The target is a cytidyltransferase-like domain-containing protein.

Target sequence: MDKKFNTIDWRKSVIILSGGFDPIHKGHMRMFREASNLGHQVIVGLNSDDWLTRKKGKPFMKFYERKEILEGIKYISNVVKFDDSDDTARSLIHQVRSTYNGGMFNHDWEGNNPTGRKDYEIYFANGGDRGKGNTPEMDTCRKLDVTMLWNIGGGKIQSSSWLINGGKDE

Starting minibinder: NIDSFFDKDGSKDWLDEMVDALIAAAGDGEEGKKLKKLYKKYLKLVKKARKAGGKPSVDLVQDIIDARNDLYDAIDELEEILEEAQ

Here is the predicted structure of the unmutated complex.
């Protein structure tokens, strides 16, 4: 049986976000707020300075500065470091699944929950720059019983940006 | 602790308050009408989610996310228009 879609139960839901957040802006705040409306726990995986260097040449703010700012945001439950050497959030998803066990990780072969641990539902939330064709974390999410959500906070709206620039060179 | 906006009590959240204020400020302009239309679409989806007892399907949640993003875009456009008019 393919476990494709569940109902979202806020009290049992953990929402994973990732990014460089360098610098943070109102689009990111929308993303964090929207995530907090979907799940009780919002975990932000913060990309390394090395990742930012590979992506844009150098960070605007170092990791510890970005972490301190994010930790002041009421919508975020925890900010965690993760191995982003493969330019993906795969290791973050493994890390959060391990921290917030649920389903098959809490139950034995008979279906009992001998540890009494809470069965968390984990969601990997993508911004607007991601789609099913360019998201390498999809297989990892499937294997780890993590459901993907899309367009959290809007993110990059290329068509809207194009219209705002209104044939800027036209 | 932040409550789910899918809860049955129907409380307005930050987005509802923002939309109400901008509609009041915009009057009958084209962008105000656009915002009203998008807001009605969003409210229909929220009504469906509330009927699900605070446990809507992921597909319905995804539709709500998309509708809220349309509202964010319209809010940004209207705020720019109102700021330029000052």
């Amino acid at each position: 049986m393919d476990k494709k879609f569940n109902t979202i139960d806020w009290r049992k839901s953990v929402i994973i976000l990732s990014g460089g957040f360098d610098p943070i802006h109102k689009g990111h705040m929308r993303m964090f707020r929207e995530a907090s409306n979907l799940g009780h726990q919002v975990i932000v995986g913060l990309n390394s300075d090395d990742w930012l260097t590979r992506k844009k040449g150098k960070p605007f703010m170092k990791f510890y500065e970005r972490k301190e700012i994010l930790e002041g945001i009421k919508y975020i439950s925890n900010v965690v470091k993760f191995d982003d050497s493969d330019d993906t959030a795969r290791s973050l998803i493994h890390q959060v699944r391990s921290t917030y066990n649920g389903g098959m990780f809490n139950h034995d072969w008979e279906g009992n929950n001998p540890t009494g641990r809470k069965d968390y539902e984990i969601y990997f939330a993508n911004g607007g720059d991601r789609g099913k064709g360019n998201t390498p974390e999809m297989d990892t999410c499937r294997k780890l019983d993590v459901t993907m959500l899309w367009n959290i906070g809007g993110g990059k709206i290329q068509s809207s940006s194009w219209l705002i620039n209104g044939g800027k060179d036209e | 602790n932040i409550d789910s906006f899918f809860d049955k009590d129907g409380s307005k959240d930050w987005l509802d308050e923002m939309v109400d204020a901008l509609i009041a400020a915009a009057g009958d302009g084209e962008e105000g009408k656009k915002l009203k239309k998008l807001y009605k679409k969003y409210l229909k989806l929220v009504k469906k989610a509330r009927k699900a007892g605070g446990k809507p399907s992921v597909d319905l949640v995804q539709d709500i996310i998309d509708a809220r993003n349309d509202l964010y875009d319209a809010i940004d456009e209207l705020e720019e228009i109102l700021e330029e008019a000052q």

All structures and changes in binding described here are computed predictions, with nothing measured in the lab.

What happens when the starting binder takes K55N and Y72K?

Prediction: The design ranks worse than the start, and neither edit is kept. In the starting binder, loop residue K55 forms a salt bridge with target D9, while Y72 on helix 3 lies against target R30 and E34 and hydrogen-bonds to E34. Asparagine gives up the charge and lysine gives up the aromatic ring. Either loss could matter, but the edited binder cannot be placed reliably, so its contacts are unknown.

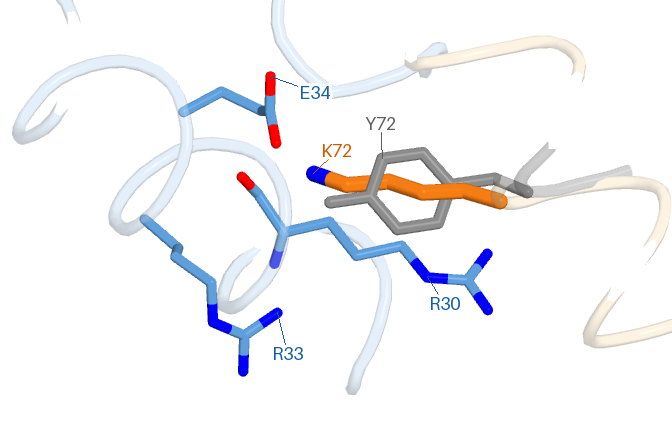
Y72K near target R30, R33 and E34, with the variant laid onto the earlier pose, the old side chain gray, the new one orange and target residues blue. These views use one predicted model apiece and draw its polar contacts as dashes; some don't hold up in repeat predictions, and the text doesn't count them.

What about K55V and Y72F at the same positions?

Prediction: This is a poorer predicted binder than the start, which stays in place. Phenylalanine keeps the ring but lacks the hydroxyl for a hydrogen bond to target E34, and valine cannot pair with the charge of target D9. Those polar contacts may be valuable, though the new pose is too uncertain to confirm it.

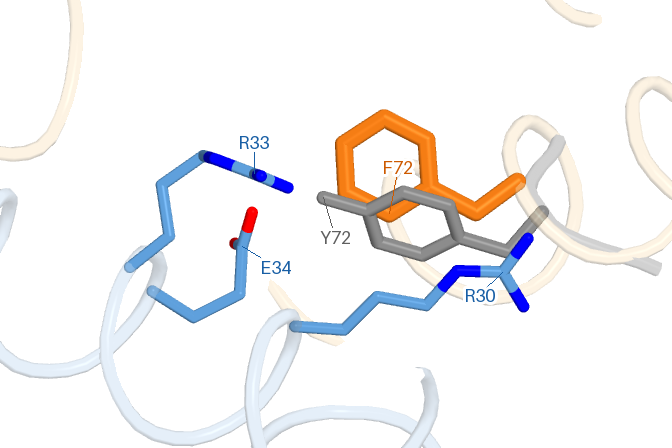
Y72F overlaid on the earlier pose, beside target R30, R33 and E34.

How does the binder respond to Q62F and D76E, both on helix 3?

Prediction: Predicted affinity is far lower than for the start, so the edits are dropped. Binder Q62 rests against target W150 and hydrogen-bonds to its backbone, a bond that a phenylalanine side chain cannot make. Binder D76 forms salt bridges with target K26 and R30, and glutamate carries the same charge one carbon farther out. No dependable pose shows which change is responsible.

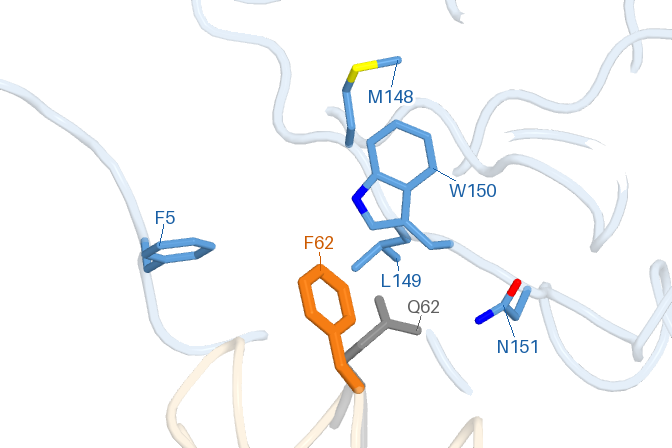
Q62F overlaid on the earlier pose, near target L149, W150 and N151.

Where do Q62T and D66E leave the design?

Prediction: It ranks far worse, and the start remains the best design so far. On helix 3, Q62 and D66 originally hydrogen-bond to the neighboring target residues W150 and N151. Threonine shortens one side chain and glutamate lengthens the other, so these bonds may depend on reach as well as polarity. That is only an inference, since the binder's new position is unclear.

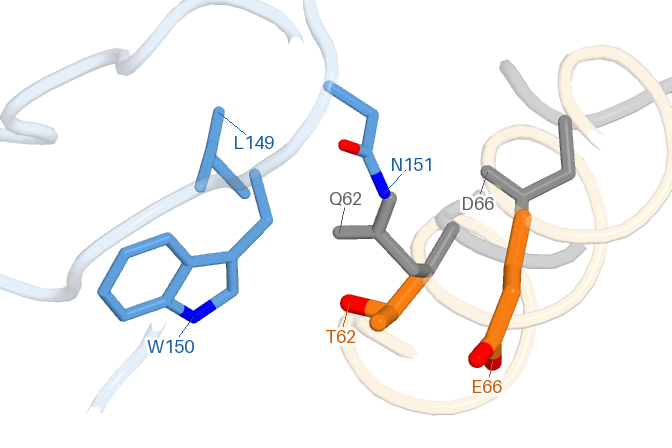
Q62T and D66E beside target L149, W150 and N151.

What do F5S and F6Y do in the binder's N-terminal loop?

Prediction: The design is expected to be a far stronger binder than the start and becomes the best design so far. Binder F5 and F6 originally lean on target N37 and L38, whereas the more polar S5 and Y6 make no lasting contact. The binder shifts, giving up some packing against target Y75, W10 and I8. In exchange, the backbones of binder N1 and I2 hydrogen-bond to target N37, and I2 settles against target L38. The benefit may come from letting the tip of the chain take over this patch, though neither edit can be credited alone.

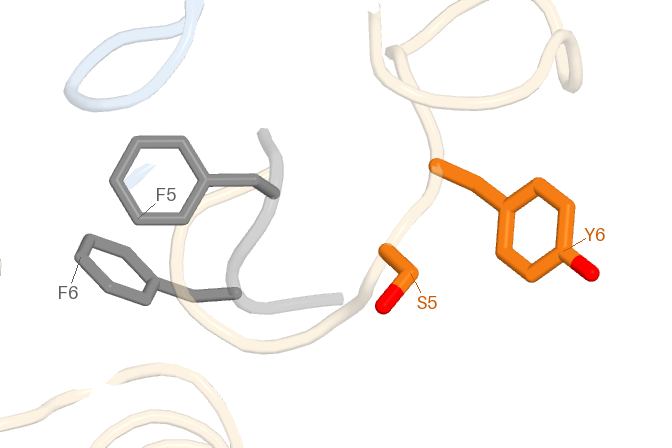
F5S and F6Y, with the old binder laid onto the new pose and no target residue close enough to draw.

With those edits carried forward, what comes of I2E and D7N?

Prediction: The result ranks far worse than the best design so far and is set aside. Binder I2 loses its hold on target N37 and L38, plausibly because charged glutamate is a poor neighbor for leucine. Neutral N7 cannot replace the salt bridge from binder D7 to target K74. As the pose moves, binder N1, K8 and D9 also lose their bonds to target N37, S36 and K74, respectively.

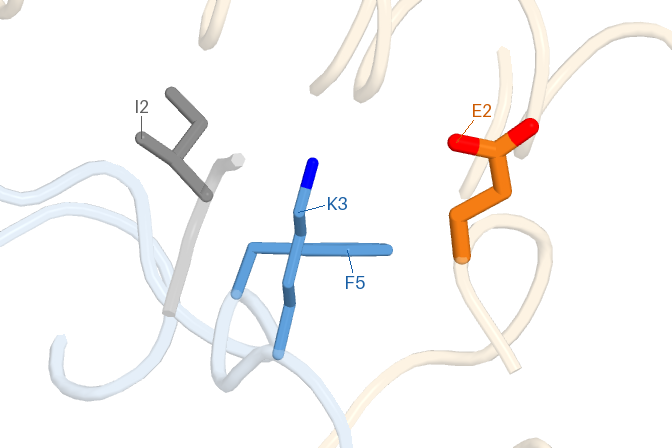
I2E near target K3 and F5, with the old binder laid onto the new pose.

How do two methionines, P56M and I65M, fare?

Prediction: They give a far poorer predicted binder than the best design so far and are not kept. I65 on helix 3 nestles against target L38, N151 and I152, while loop residue P56 has no persistent contact in that design. Methionine is longer and more flexible than isoleucine and may fit this patch less well, and removing proline may loosen the loop. Without a trustworthy pose, both explanations stay open.

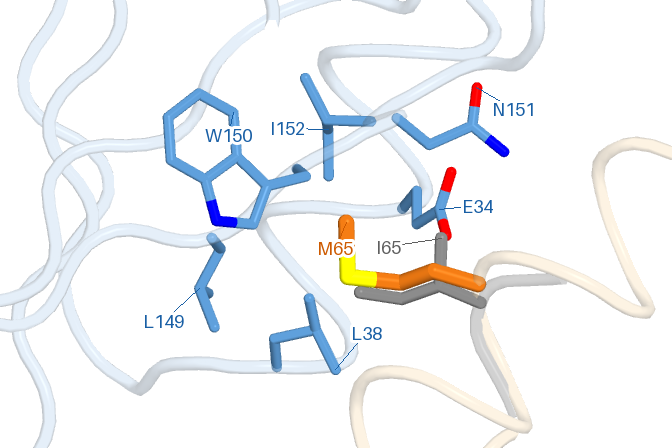
I65M among target residues including L38, N151 and I152.

What is the effect of D20A and K55R?

Prediction: Predicted affinity is higher, making this the best design so far. Binder K55 has no consistent contact in the preceding best, but R55 lies against target D9. Arginine's long reach and broad, positively charged tip may suit that acidic neighbor. Position 20, on helix 1, does not engage the target before or after, although alanine could help by favoring the helix. The gain comes despite a shift that separates binder I2 from target L38 and binder K8 from target S36 and G39.

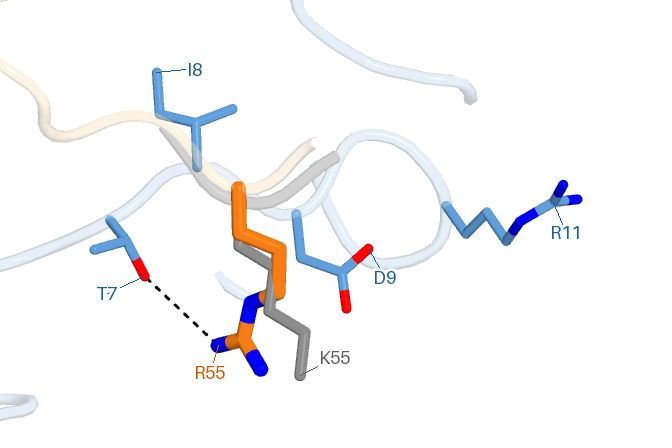
K55R beside target T7, I8, D9 and R11.

Building on that design, what do I65T and D76M bring?

Prediction: The binder is expected to be far weaker, and both edits are discarded. Smaller, polar T65 still touches target N151 and I152 but no longer meets L38. Uncharged M76 forfeits the salt bridges to target K26 and R30. The binder also moves, bringing its Q62 against target L149 while its N-terminal loop loses bonds to target N37 and K74. Lost hydrophobic packing and lost charge pairing could both contribute.

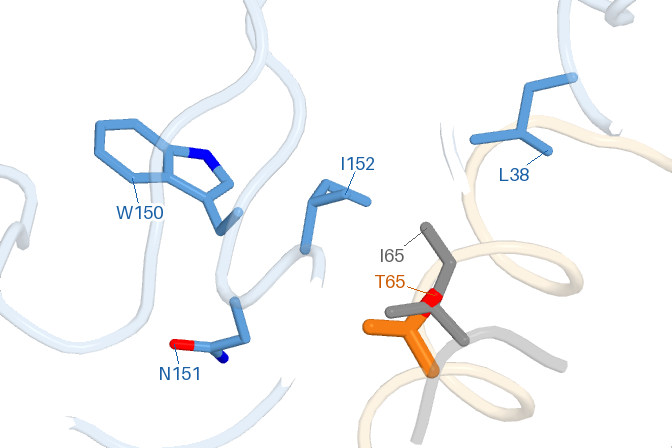
I65T with target L38, W150, N151 and I152.

Do D3N and M18Q change the picture?

Prediction: The design ranks better and takes over as the best design so far. In the binder's loop, N3 only grazes target W10, where D3 has no regular contact. On helix 1, neither M18 nor Q18 holds on to the target. Elsewhere, binder I2, K8 and R55 gain packing against target N37, H40 and T7, respectively. The edited residues' own contacts explain little, so the effect may be indirect.

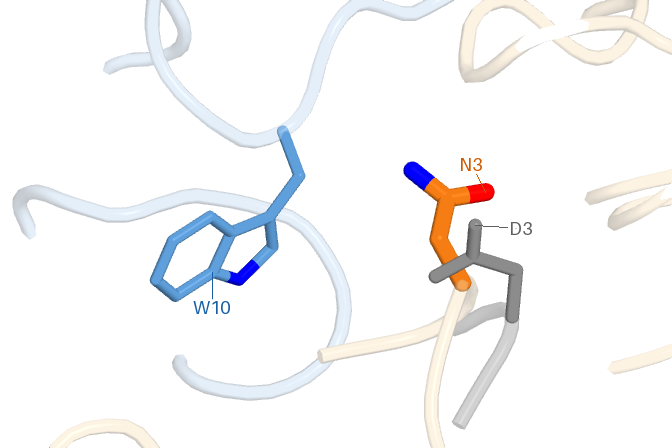
D3N next to target W10.

What if this updated binder takes I65L and N69A?

Prediction: Predicted affinity is lower, so the edits are left behind. Leucine branches differently from isoleucine, and L65 keeps target L38 but trades N151 and I152 for L149. One turn along helix 3, A69 touches target N151 and G154 but cannot reproduce asparagine's hydrogen bonds to their backbone. The binder's tip also loses contacts with target N37. New interactions, including a salt bridge from binder E79 to target K26, apparently do not make up the difference.

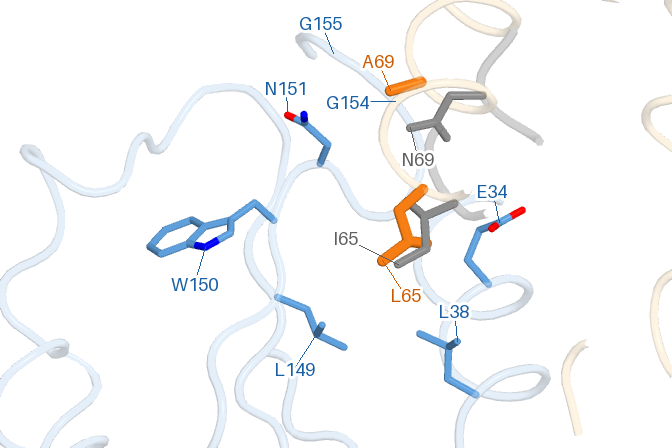
I65L and N69A near target L38, L149, N151 and G154.

How does the pairing of G10P and R68S turn out?

Prediction: It ranks worse than the best design so far and is not adopted. The binder takes a different pose, with loop residue P10 against target K74 and Y75, contacts that G10 lacks. On helix 3, S68 touches and hydrogen-bonds to target E34, but arginine's salt bridge to it is gone. The cost could lie in that missing charge or in proline restricting a flexible loop.

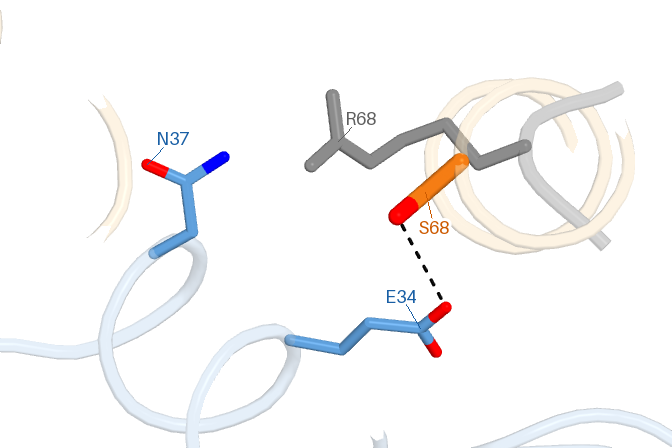
R68S beside target E34 and N37.

What follows from two alanines, S11A and D59A?

Prediction: A weaker binder is expected, so the best design so far stands. Binder loop residue S11 hydrogen-bonds to target K74, and that contact disappears along with its hydroxyl. The pose slides, and the binder's tip loses contacts with target W10 and N37. Position 59, on helix 3, makes no sustained contact as either residue.

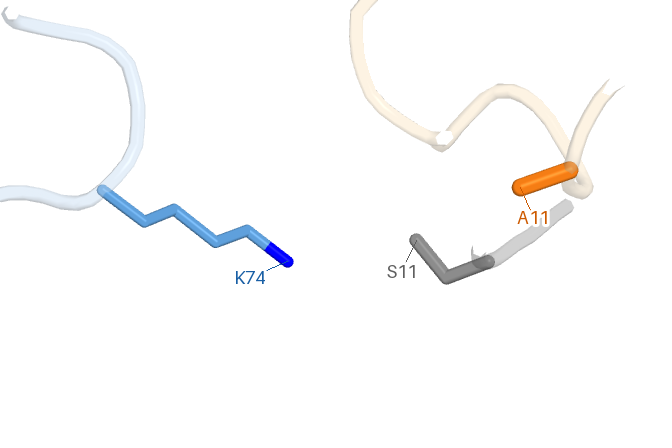
S11A beside target K74.

And if D59A comes with S4N instead?

Prediction: The design ranks about the same as the best design so far, and the edits are not carried forward. Neither binder loop position 4 nor position 59 has a stable contact before or after. Since D59A appears tolerated here, S11A is the likelier cause of the previous design's decline.

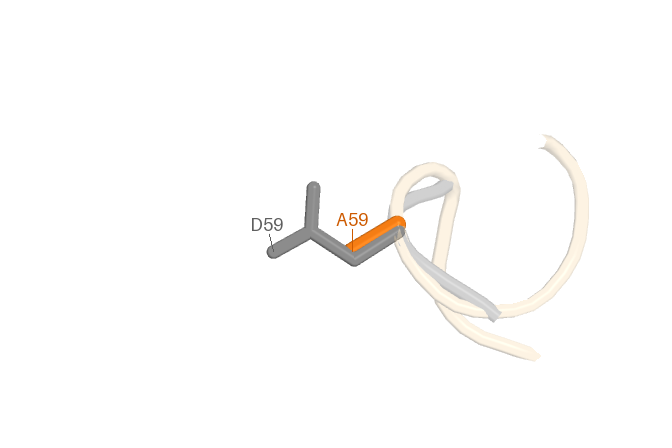
D59A, with no target residue near enough to draw.

What does combining I2E with N69A do?

Prediction: This is a poorer predicted binder than the best design so far, and it is dropped. Binder E2 loses isoleucine's backbone bonds to target N37 and its packing against N37 and L38. Binder A69 merely brushes target N151 and G154. The shifted pose adds a hydrogen bond from binder D73 to the backbone of target G155, but breaks those from binder N1 and K8 to target N37 and H40, along with the salt bridge from binder D7 to target K74. Each edit has now been part of two lower-ranked designs, though never on its own.

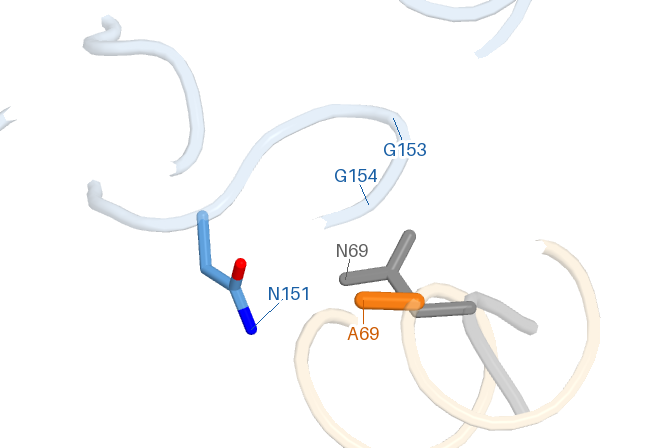
N69A near target N151, G153 and G154.

How do I65L and R68K work together on helix 3?

Prediction: Predicted affinity is far lower than for the best design so far, and neither edit stays. Binder K68 keeps the salt bridge to target E34, and L65 keeps target L38 and I152 while losing N151. Binder V61 and N69 gain contacts, but the binder's tip loses interactions with target W10 and N37. The modest local changes do not readily explain so large a drop.

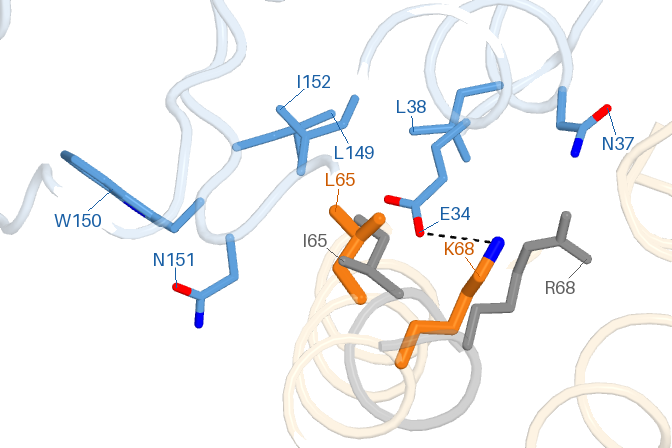
I65L and R68K with target E34, N37, L38, N151 and I152.

The best design overall carries D3N, F5S, F6Y, M18Q, D20A and K55R. It is expected to be a far stronger binder than the start, and its interface is modelled with confidence.

Final sequence: NINSSYDKDGSKDWLDEQVAALIAAAGDGEEGKKLKKLYKKYLKLVKKARKAGGRPSVDLVQDIIDARNDLYDAIDELEEILEEAQ

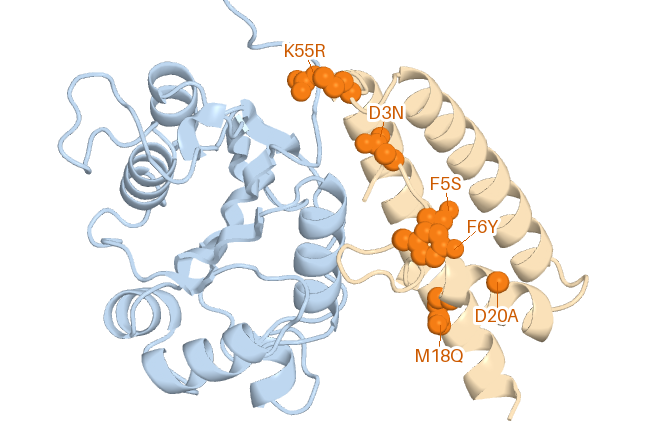
The whole final complex, with the target pale blue, the binder pale orange and side chains that differ from the start as orange spheres.

For this target, the predictions favor a binder whose helix 3 keeps its particular shapes and charges. That means isoleucine at 65 against target L38, N151 and I152, and polar side chains of suitable reach at Q62, D66 and N69 for target W150, N151 and G154. Positive R68 pairs with target E34, Y72 offers a ring and a hydroxyl to target R30, R33 and E34, and negative D76 meets target K26 and R30.

In the binder's N-terminal loop, the predictions favor N1 and I2 bonding through their backbones to target N37, with hydrophobic I2 against target L38 and serine and tyrosine replacing the phenylalanines at 5 and 6. The binder's acidic D7 and D9 and the hydroxyl of S11 engage target K74, while K8 lies against target W10 and H40. Farther along, arginine at 55 bridges to target D9 and E121, beside backbone bonds from binder P56 and V58 to target I8 and N6.

Because the edits come in pairs, preferences at single positions remain inferences. Still, the predictions argue against putting glutamate at binder position 2, removing the charges at 7, 68 and 76, or stripping the hydrogen-bonding groups at 11, 62, 69 and 72. They also counsel caution with similar-looking replacements on the contact face of helix 3, where every design containing I65L, D66E, R68K, Y72F or D76E ranks worse.